# Designing a nanobody against a bacterial PIN domain protein

The target is a bacterial PIN domain protein.

Target sequence: MNKNKIEYLVETDILLDHLKNHSNSLSVLEKAMSSGICFTTVINSSELIYSVNSKNEKDILLSLLNALKVLGLHSRYSLYVDEYIGKVLSVRDAIICTVAKLNKLLILTDDTKKFENSGIKVLTSKDL

Starting nanobody (both chains numbered sequentially): EVQLVESGGGLVQAGGSLRLSCVASGITKLSPAMAWYRQPPGNERDWVATILARYTDYADSVKGRFTVSRDNAKNTLYLQMNSLEPEDTATYYCWDNSRKIWGQGTLVTVSS

The predicted pose of the binder on its target:
Amino acid sequence: MNKNKIEYLVETDILLDHLKNHSNSLSVLEKAMSSGICFTTVINSSELIYSVNSKNEKDILLSLLNALKVLGLHSRYSLYVDEYIGKVLSVRDAIICTVAKLNKLLILTDDTKKFENSGIKVLTSKDL
Amino acid sequence: EVQLVESGGGLVQAGGSLRLSCVASGITKLSPAMAWYRQPPGNERDWVATILARYTDYADSVKGRFTVSRDNAKNTLYLQMNSLEPEDTATYYCWDNSRKIWGQGTLVTVSS
């Protein structure tokens, strides 16, 4: 029974760290995957896919996305983004907050100031 | 300087097995994102398998026959190849995604 598992919405910076990590310690994503369930969104996957420069980088990225639960965006999400006016700086971030709230996920990112006024619980690399 | 060296290739009969190794030198730990590729004679380099820490993923053509694994204590990435077919004939390369480096390759020839 795994009723205490954390459910993360993993932000793009954490996914990039995993793809670029070559330190002697575990990546933030590795720690998150061992402690909980890792989601991301089609926004995050699209940002990564749009930024790749080679076929072999794309191959690895697709494997990463297969390892995660990639959430789509429901058309109704636009009806909630106005809750984040004045709290986040972009429509992109408001949609991320909407996904996190409606799916009851914690945002995992080291860019905490993007979401500090959102009301969504944020975890960082230091929390893992 | 970090270098990847593959070994374990050779000539094998169809239906046989080989285990390839990719040893990383000049580092203390393999990158979390590693992969195997292969280049059949006269063809492009094709993706075979990815290992992302504990998650593995495979090309459809090798799924169920090949297994990627790693031994972090030895800084070694493995590819166990079972039920080999002539279509598996290729030079096999390991890829370190974080460092953007290839190994030199090891030739696998599967005869009928």

Every structure and outcome here comes from computer prediction, with nothing measured in a lab.

## Asparagine 97 to tyrosine

Problem: If you swap asparagine 97 to tyrosine in the binder's CDR3, what predicted outcome would you anticipate?

Solution: A decline. Asn97 hydrogen-bonds to the backbone of target Leu19 and rests against Ile60. With tyrosine the binder docks differently, and Tyr97 meets target Lys3, Asn4, Lys5, Ile6 and Ser35 instead. The starting design remains the parent sequence.

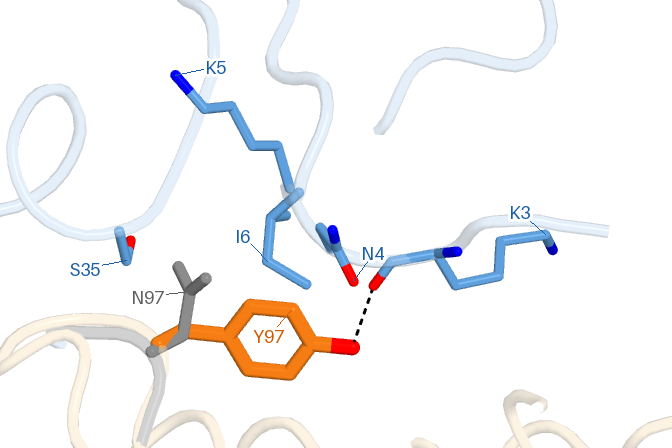
Asparagine 97 to tyrosine near target Lys3 to Ile6 and Ser35, with the old binder overlaid on the new pose (old side chain gray, new orange, target blue). Throughout, dashed lines are the polar contacts of just the one model drawn; the discussion ignores those that don't recur across predictions.

## Proline 32 to arginine

Problem: Could swapping proline 32 to arginine in CDR1 tighten the predicted hold?

Solution: Yes, a tighter hold. Arginine keeps proline's packing against target His18, Asn21 and Glu30. It adds a salt bridge to Glu30 and hydrogen bonds to the loop backbone at Asn21, Asn24 and Ser25. These gains probably outweigh the hydrogen bonds CDR3 loses to the target's backbone. Arg32 enters the parent sequence.

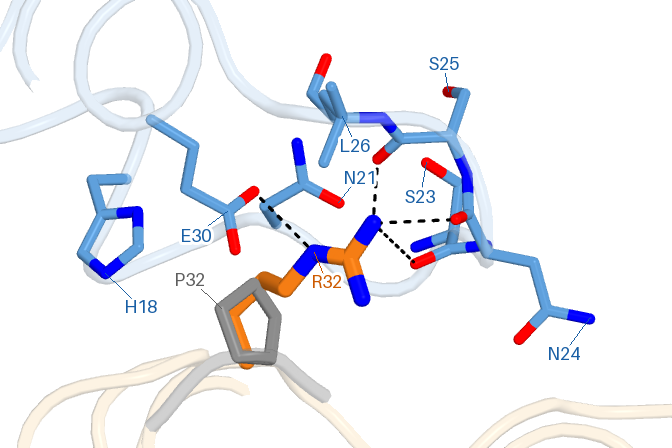
Proline 32 to arginine, with target His18, Asn21, Asn24, Ser25 and Glu30.

## Asparagine 97 to leucine

Problem: By your best estimate, does swapping asparagine 97 to leucine strengthen, weaken or preserve binding?

Solution: It greatly weakens it, by this prediction. Asn97 now touches only target Ile60, while leucine also reaches Leu19 and Glu57. Binder Arg32 and Lys100 give up some contacts, but the contacts do not clearly explain so large a drop. Asparagine stays.

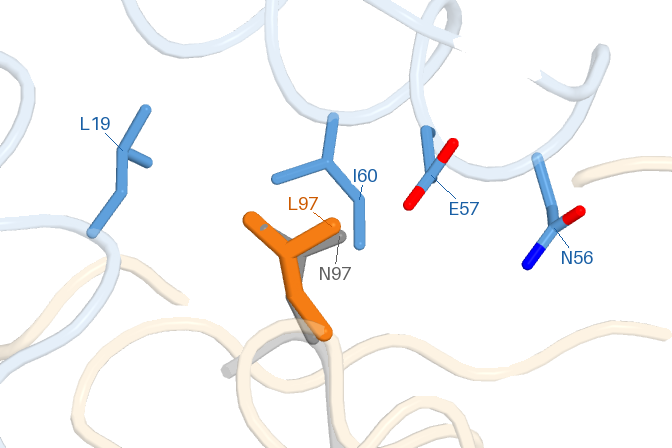
Asparagine 97 to leucine, with target Leu19, Glu57 and Ile60.

## Leucine 52 to glycine

Problem: What would you expect from swapping leucine 52 to glycine in CDR2?

Solution: A steep predicted decline. Leu52 lies against Ser63 and Leu64 on a target helix. Glycine has no side chain to offer, and the model finds no reliable docking, suggesting that leucine's hydrophobic fit matters. The parent sequence stands.

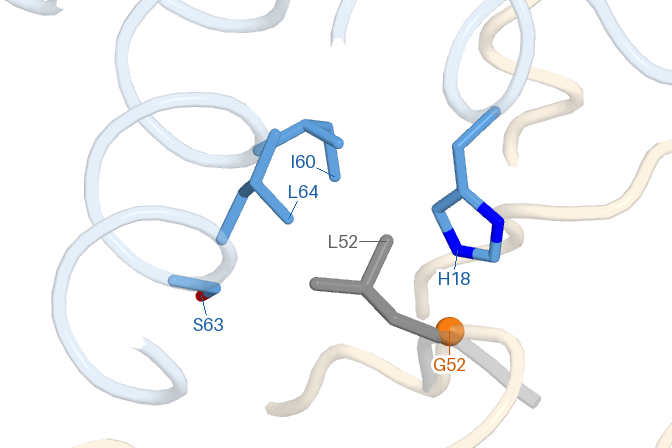
Leucine 52 to glycine, overlaid on the earlier pose, with target Ser63 and Leu64.

## Tryptophan 95 to leucine

Problem: Could swapping tryptophan 95 to leucine in CDR3 give a firmer modelled grip?

Solution: No, a far looser one. Trp95 covers target Asn56 and Ile60, and the leucine variant cannot be placed with confidence. The smaller side chain probably cannot replace the broad ring surface. Tryptophan stays.

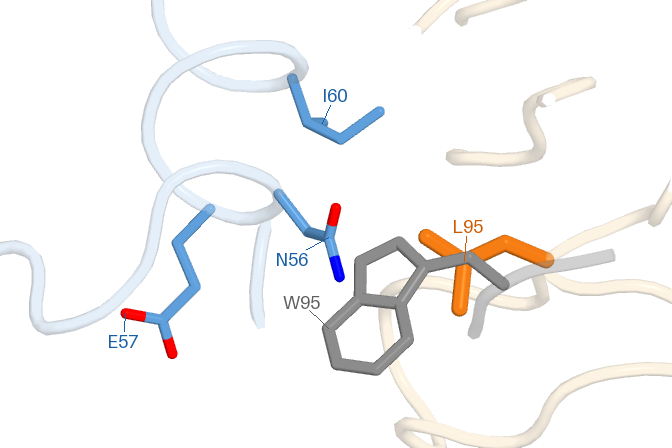
Tryptophan 95 to leucine, with target Asn56, Glu57 and Ile60.

## Asparagine 97 to glutamine

Problem: Would you estimate that swapping asparagine 97 to glutamine strengthens, weakens or preserves binding?

Solution: It sharply weakens predicted binding. Glutamine carries the same amide one carbon farther out, yet no dependable pose emerges. A longer polar group may sit poorly beside target Ile60, which Asn97 touches. The swap is dropped.

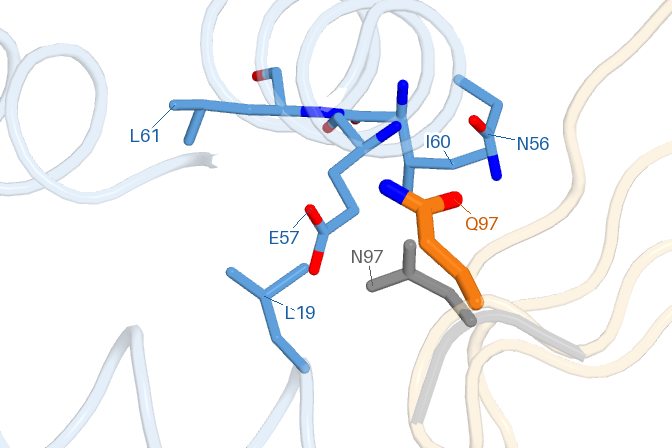
Asparagine 97 to glutamine, overlaid on the earlier pose, with target Leu19, Glu57 and Ile60.

## Alanine 35 to valine

Problem: If you swap alanine 35 to valine in CDR1, what prediction do you anticipate?

Solution: A large decline. Ala35 only grazes target Ile60, whereas valine presses against it. Meanwhile, binder Tyr37 and Arg32 lose hydrogen bonds to the backbone of target Asn56 and Asn24, respectively. The added bulk may nudge its neighbors out of place. Alanine stays.

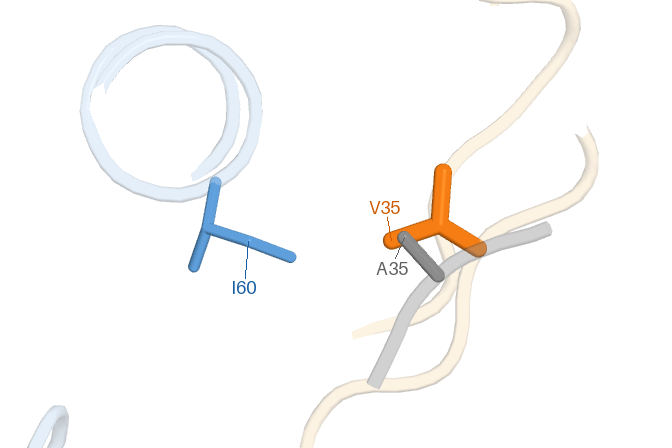
Alanine 35 to valine, with target Ile60.

## Lysine 100 to tyrosine

Problem: Could swapping lysine 100 to tyrosine in CDR3 tighten the computed hold?

Solution: No, the hold is much looser. Lys100 forms a salt bridge with target Glu57. Tyrosine still touches that glutamate and hydrogen-bonds to it, but it is neutral, so the missing charge pairing is the likely cost. Lysine stays.

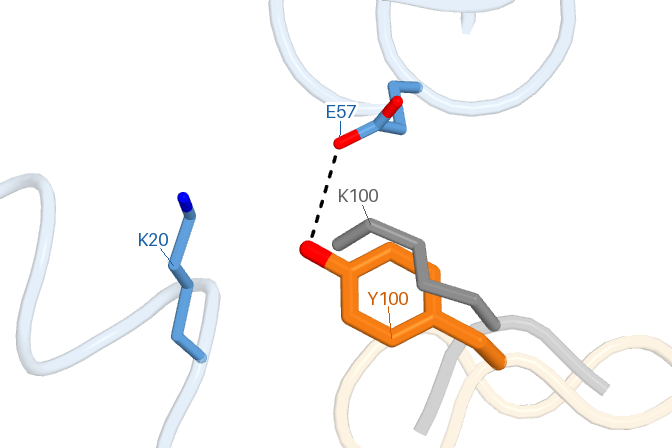
Lysine 100 to tyrosine, with target Lys20 and Glu57.

## Aspartate 57 to serine

Problem: What is your best estimate for swapping aspartate 57 to serine in CDR2: stronger, weaker or unchanged binding?

Solution: Much weaker, by this prediction. Binder Asp57 hydrogen-bonds to target Ser63 and Asn66 and packs against Ser63. Serine keeps only a bond to Ser63, and seems unable to span both partners. The parent sequence is unchanged.

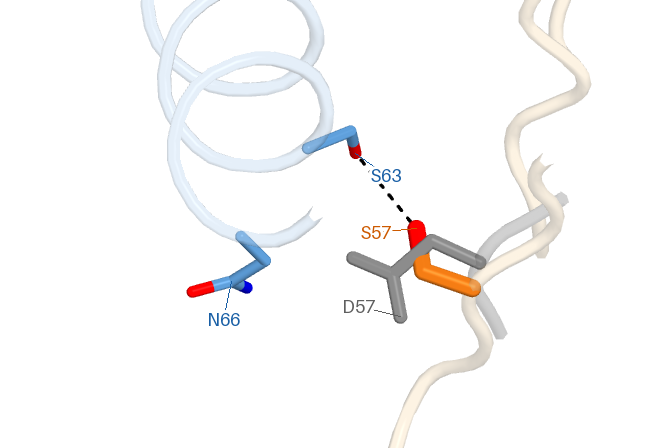
Aspartate 57 to serine, with target Ser63 and Asn66.

## Aspartate 57 to asparagine

Problem: What outcome would you anticipate from swapping aspartate 57 to asparagine?

Solution: A large predicted decline. Asparagine matches aspartate in size and still leans on target Ser63, but it bonds to that residue's backbone and loses Asn66. Together with serine, this suggests that the site needs a carboxylate, whose two oxygens both accept hydrogen bonds. Aspartate stays.

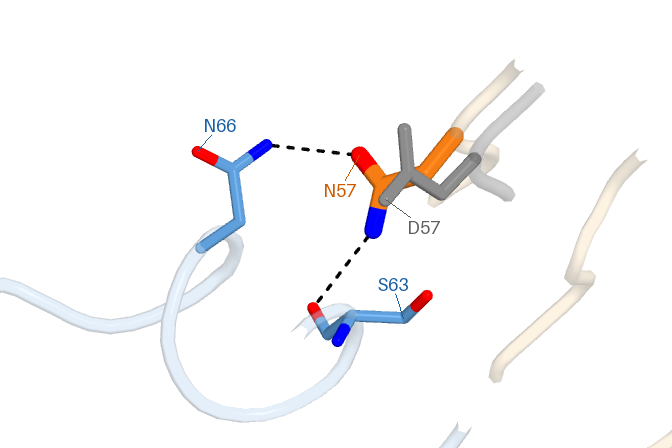
Aspartate 57 to asparagine, with target Ser63 and Asn66.

## Tyrosine 55 to serine

Problem: Could swapping tyrosine 55 to serine in CDR2 give a tighter predicted hold?

Solution: No, a far looser hold. Tyr55 rests on target Ala67, which serine hardly reaches. Both have a hydroxyl, so the ring's nonpolar surface is probably what counts. Tyrosine stays.

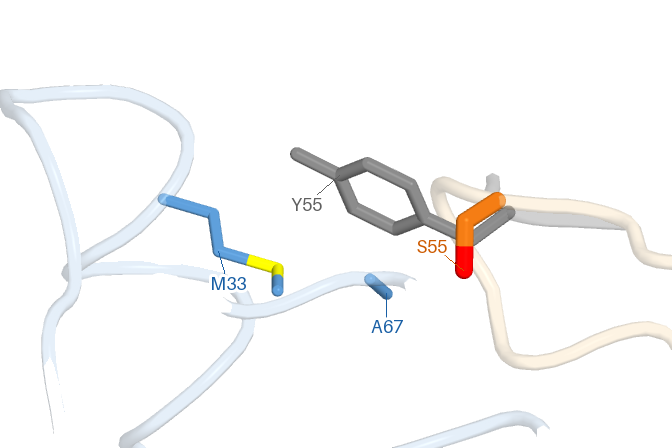
Tyrosine 55 to serine, with target Met33 and Ala67.

## Threonine 50 to proline

Problem: Do you estimate that swapping threonine 50 to proline in CDR2 strengthens, weakens or preserves binding?

Solution: It weakens it, in the model. Thr50 touches target Ile60 and Ser63 and hydrogen-bonds to Ser63. Proline, lacking a hydroxyl, keeps only the packing on Ser63, and binder Arg32 loses hydrogen bonds to the target loop. Either loss could contribute. Threonine stays.

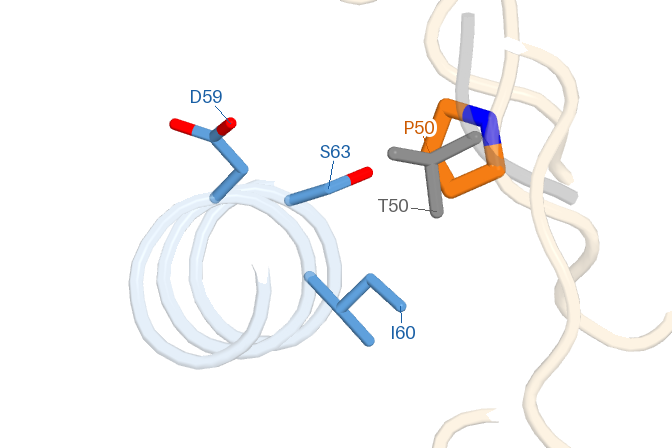
Threonine 50 to proline, with target Asp59, Ile60 and Ser63.

## Lysine 29 to arginine

Problem: If you swap lysine 29 to arginine in CDR1, what do you expect for binding?

Solution: Essentially no predicted change. Lys29 lies against target Asn24, and arginine adds a touch on Ser23, while binder Arg32 loses its bond to the Asn24 backbone. Either long, positive side chain seems acceptable beside this polar loop. The parent sequence keeps lysine.

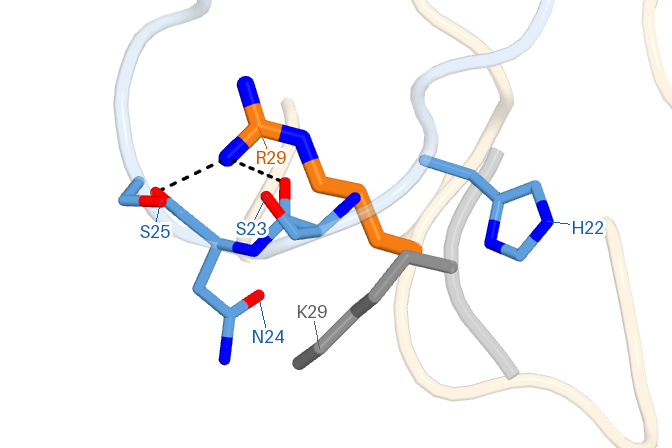
Lysine 29 to arginine, with target Ser23 and Asn24.

## Asparagine 97 to phenylalanine

Problem: Could swapping asparagine 97 to phenylalanine tighten the modelled hold?

Solution: Yes, a tighter hold. Phenylalanine extends the contact from target Ile60 alone to Leu19 and Glu57 too. Leucine reaches the same residues yet fares badly, so hydrophobicity alone is no explanation; a flat ring may fit better. Tyrosine's decline could reflect its hydroxyl, though that trial lacks Arg32. Phe97 joins the parent sequence.

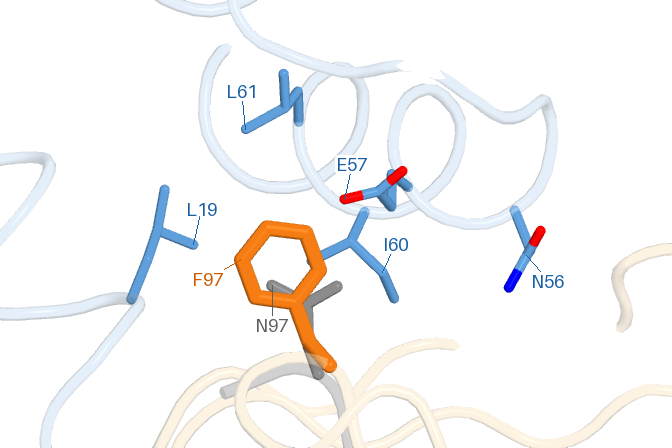
Asparagine 97 to phenylalanine, with target Leu19, Glu57 and Ile60.

## Phenylalanine 97 to arginine

Problem: By your best estimate, does swapping phenylalanine 97 to arginine strengthen, weaken or preserve binding?

Solution: It greatly weakens predicted binding. Phe97 nestles against target Leu19, Glu57 and Ile60, and arginine yields no trustworthy pose. Although Glu57 offers an opposite charge, the two hydrophobic residues probably make poor neighbors for arginine. Phenylalanine stays.

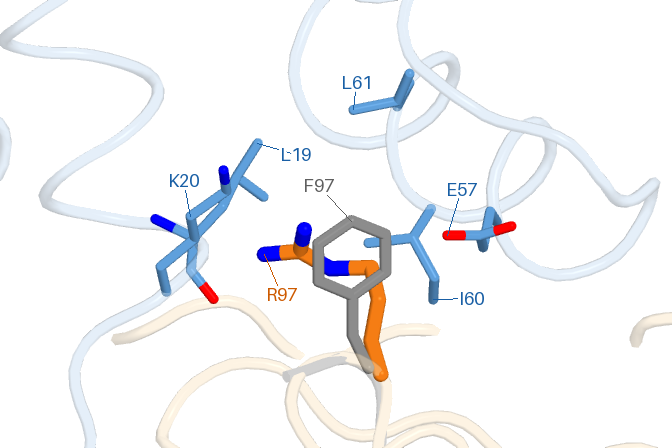
Phenylalanine 97 to arginine, overlaid on the earlier pose, with target Leu19, Glu57 and Ile60.

## Leucine 52 to tyrosine

Problem: What outcome would you anticipate from swapping leucine 52 to tyrosine?

Solution: A steep predicted decline, with no convincing docking. Tyrosine may be too bulky or polar for leucine's place against target Ser63 and Leu64. Since glycine also fares badly, the site appears to favor a medium-sized hydrophobic group. Leucine stays.

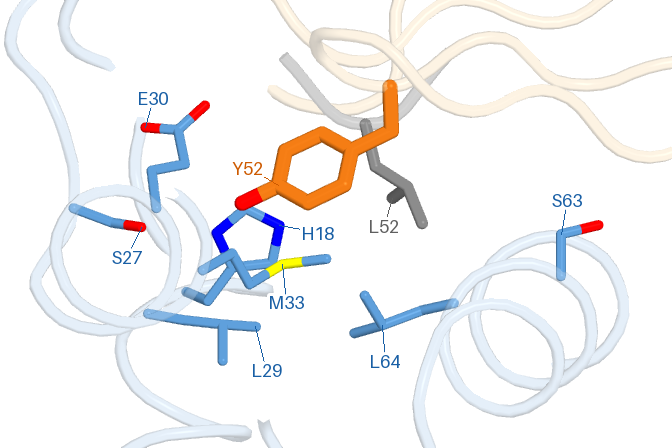
Leucine 52 to tyrosine, with target His18, Glu30, Ser63 and Leu64.

## What this target wants from a binder

The best design carries two swaps, proline 32 to arginine and asparagine 97 to phenylalanine. It is predicted to bind better than the starting design, and its modelled interface is moderately confident.

Final sequence: EVQLVESGGGLVQAGGSLRLSCVASGITKLSRAMAWYRQPPGNERDWVATILARYTDYADSVKGRFTVSRDNAKNTLYLQMNSLEPEDTATYYCWDFSRKIWGQGTLVTVSS

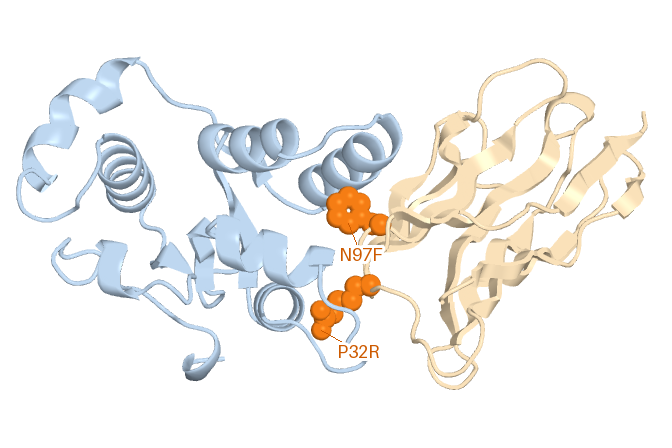
The final complex, with the target pale blue, the binder pale orange and the changed side chains as orange spheres.

The predictions favor positive binder residues facing the target's glutamates: Arg32 at Glu30, where it also bonds to the nearby loop, and Lys100 at Glu57. Around target Ile60 they favor the rings of binder Trp95 and Phe97, with a small Ala35 alongside.

Along the target helix from Ser63 to Ala67, they favor binder Thr50 and Asp57 for hydrogen bonds, and Leu52 and Tyr55 for packing. Binder framework residues Tyr37, Trp47 and Trp102 also meet target Asn56 or Asp59, though no trial tests them. Binder position 29 accepts lysine or arginine.

In the binder, the predictions argue against shrinking Trp95 or Tyr55, resizing Leu52, enlarging Ala35, placing proline at 50, or removing the charge at 57 or 100. At position 97, only phenylalanine improves on asparagine among the residues tried, so even close chemical relatives need their own test.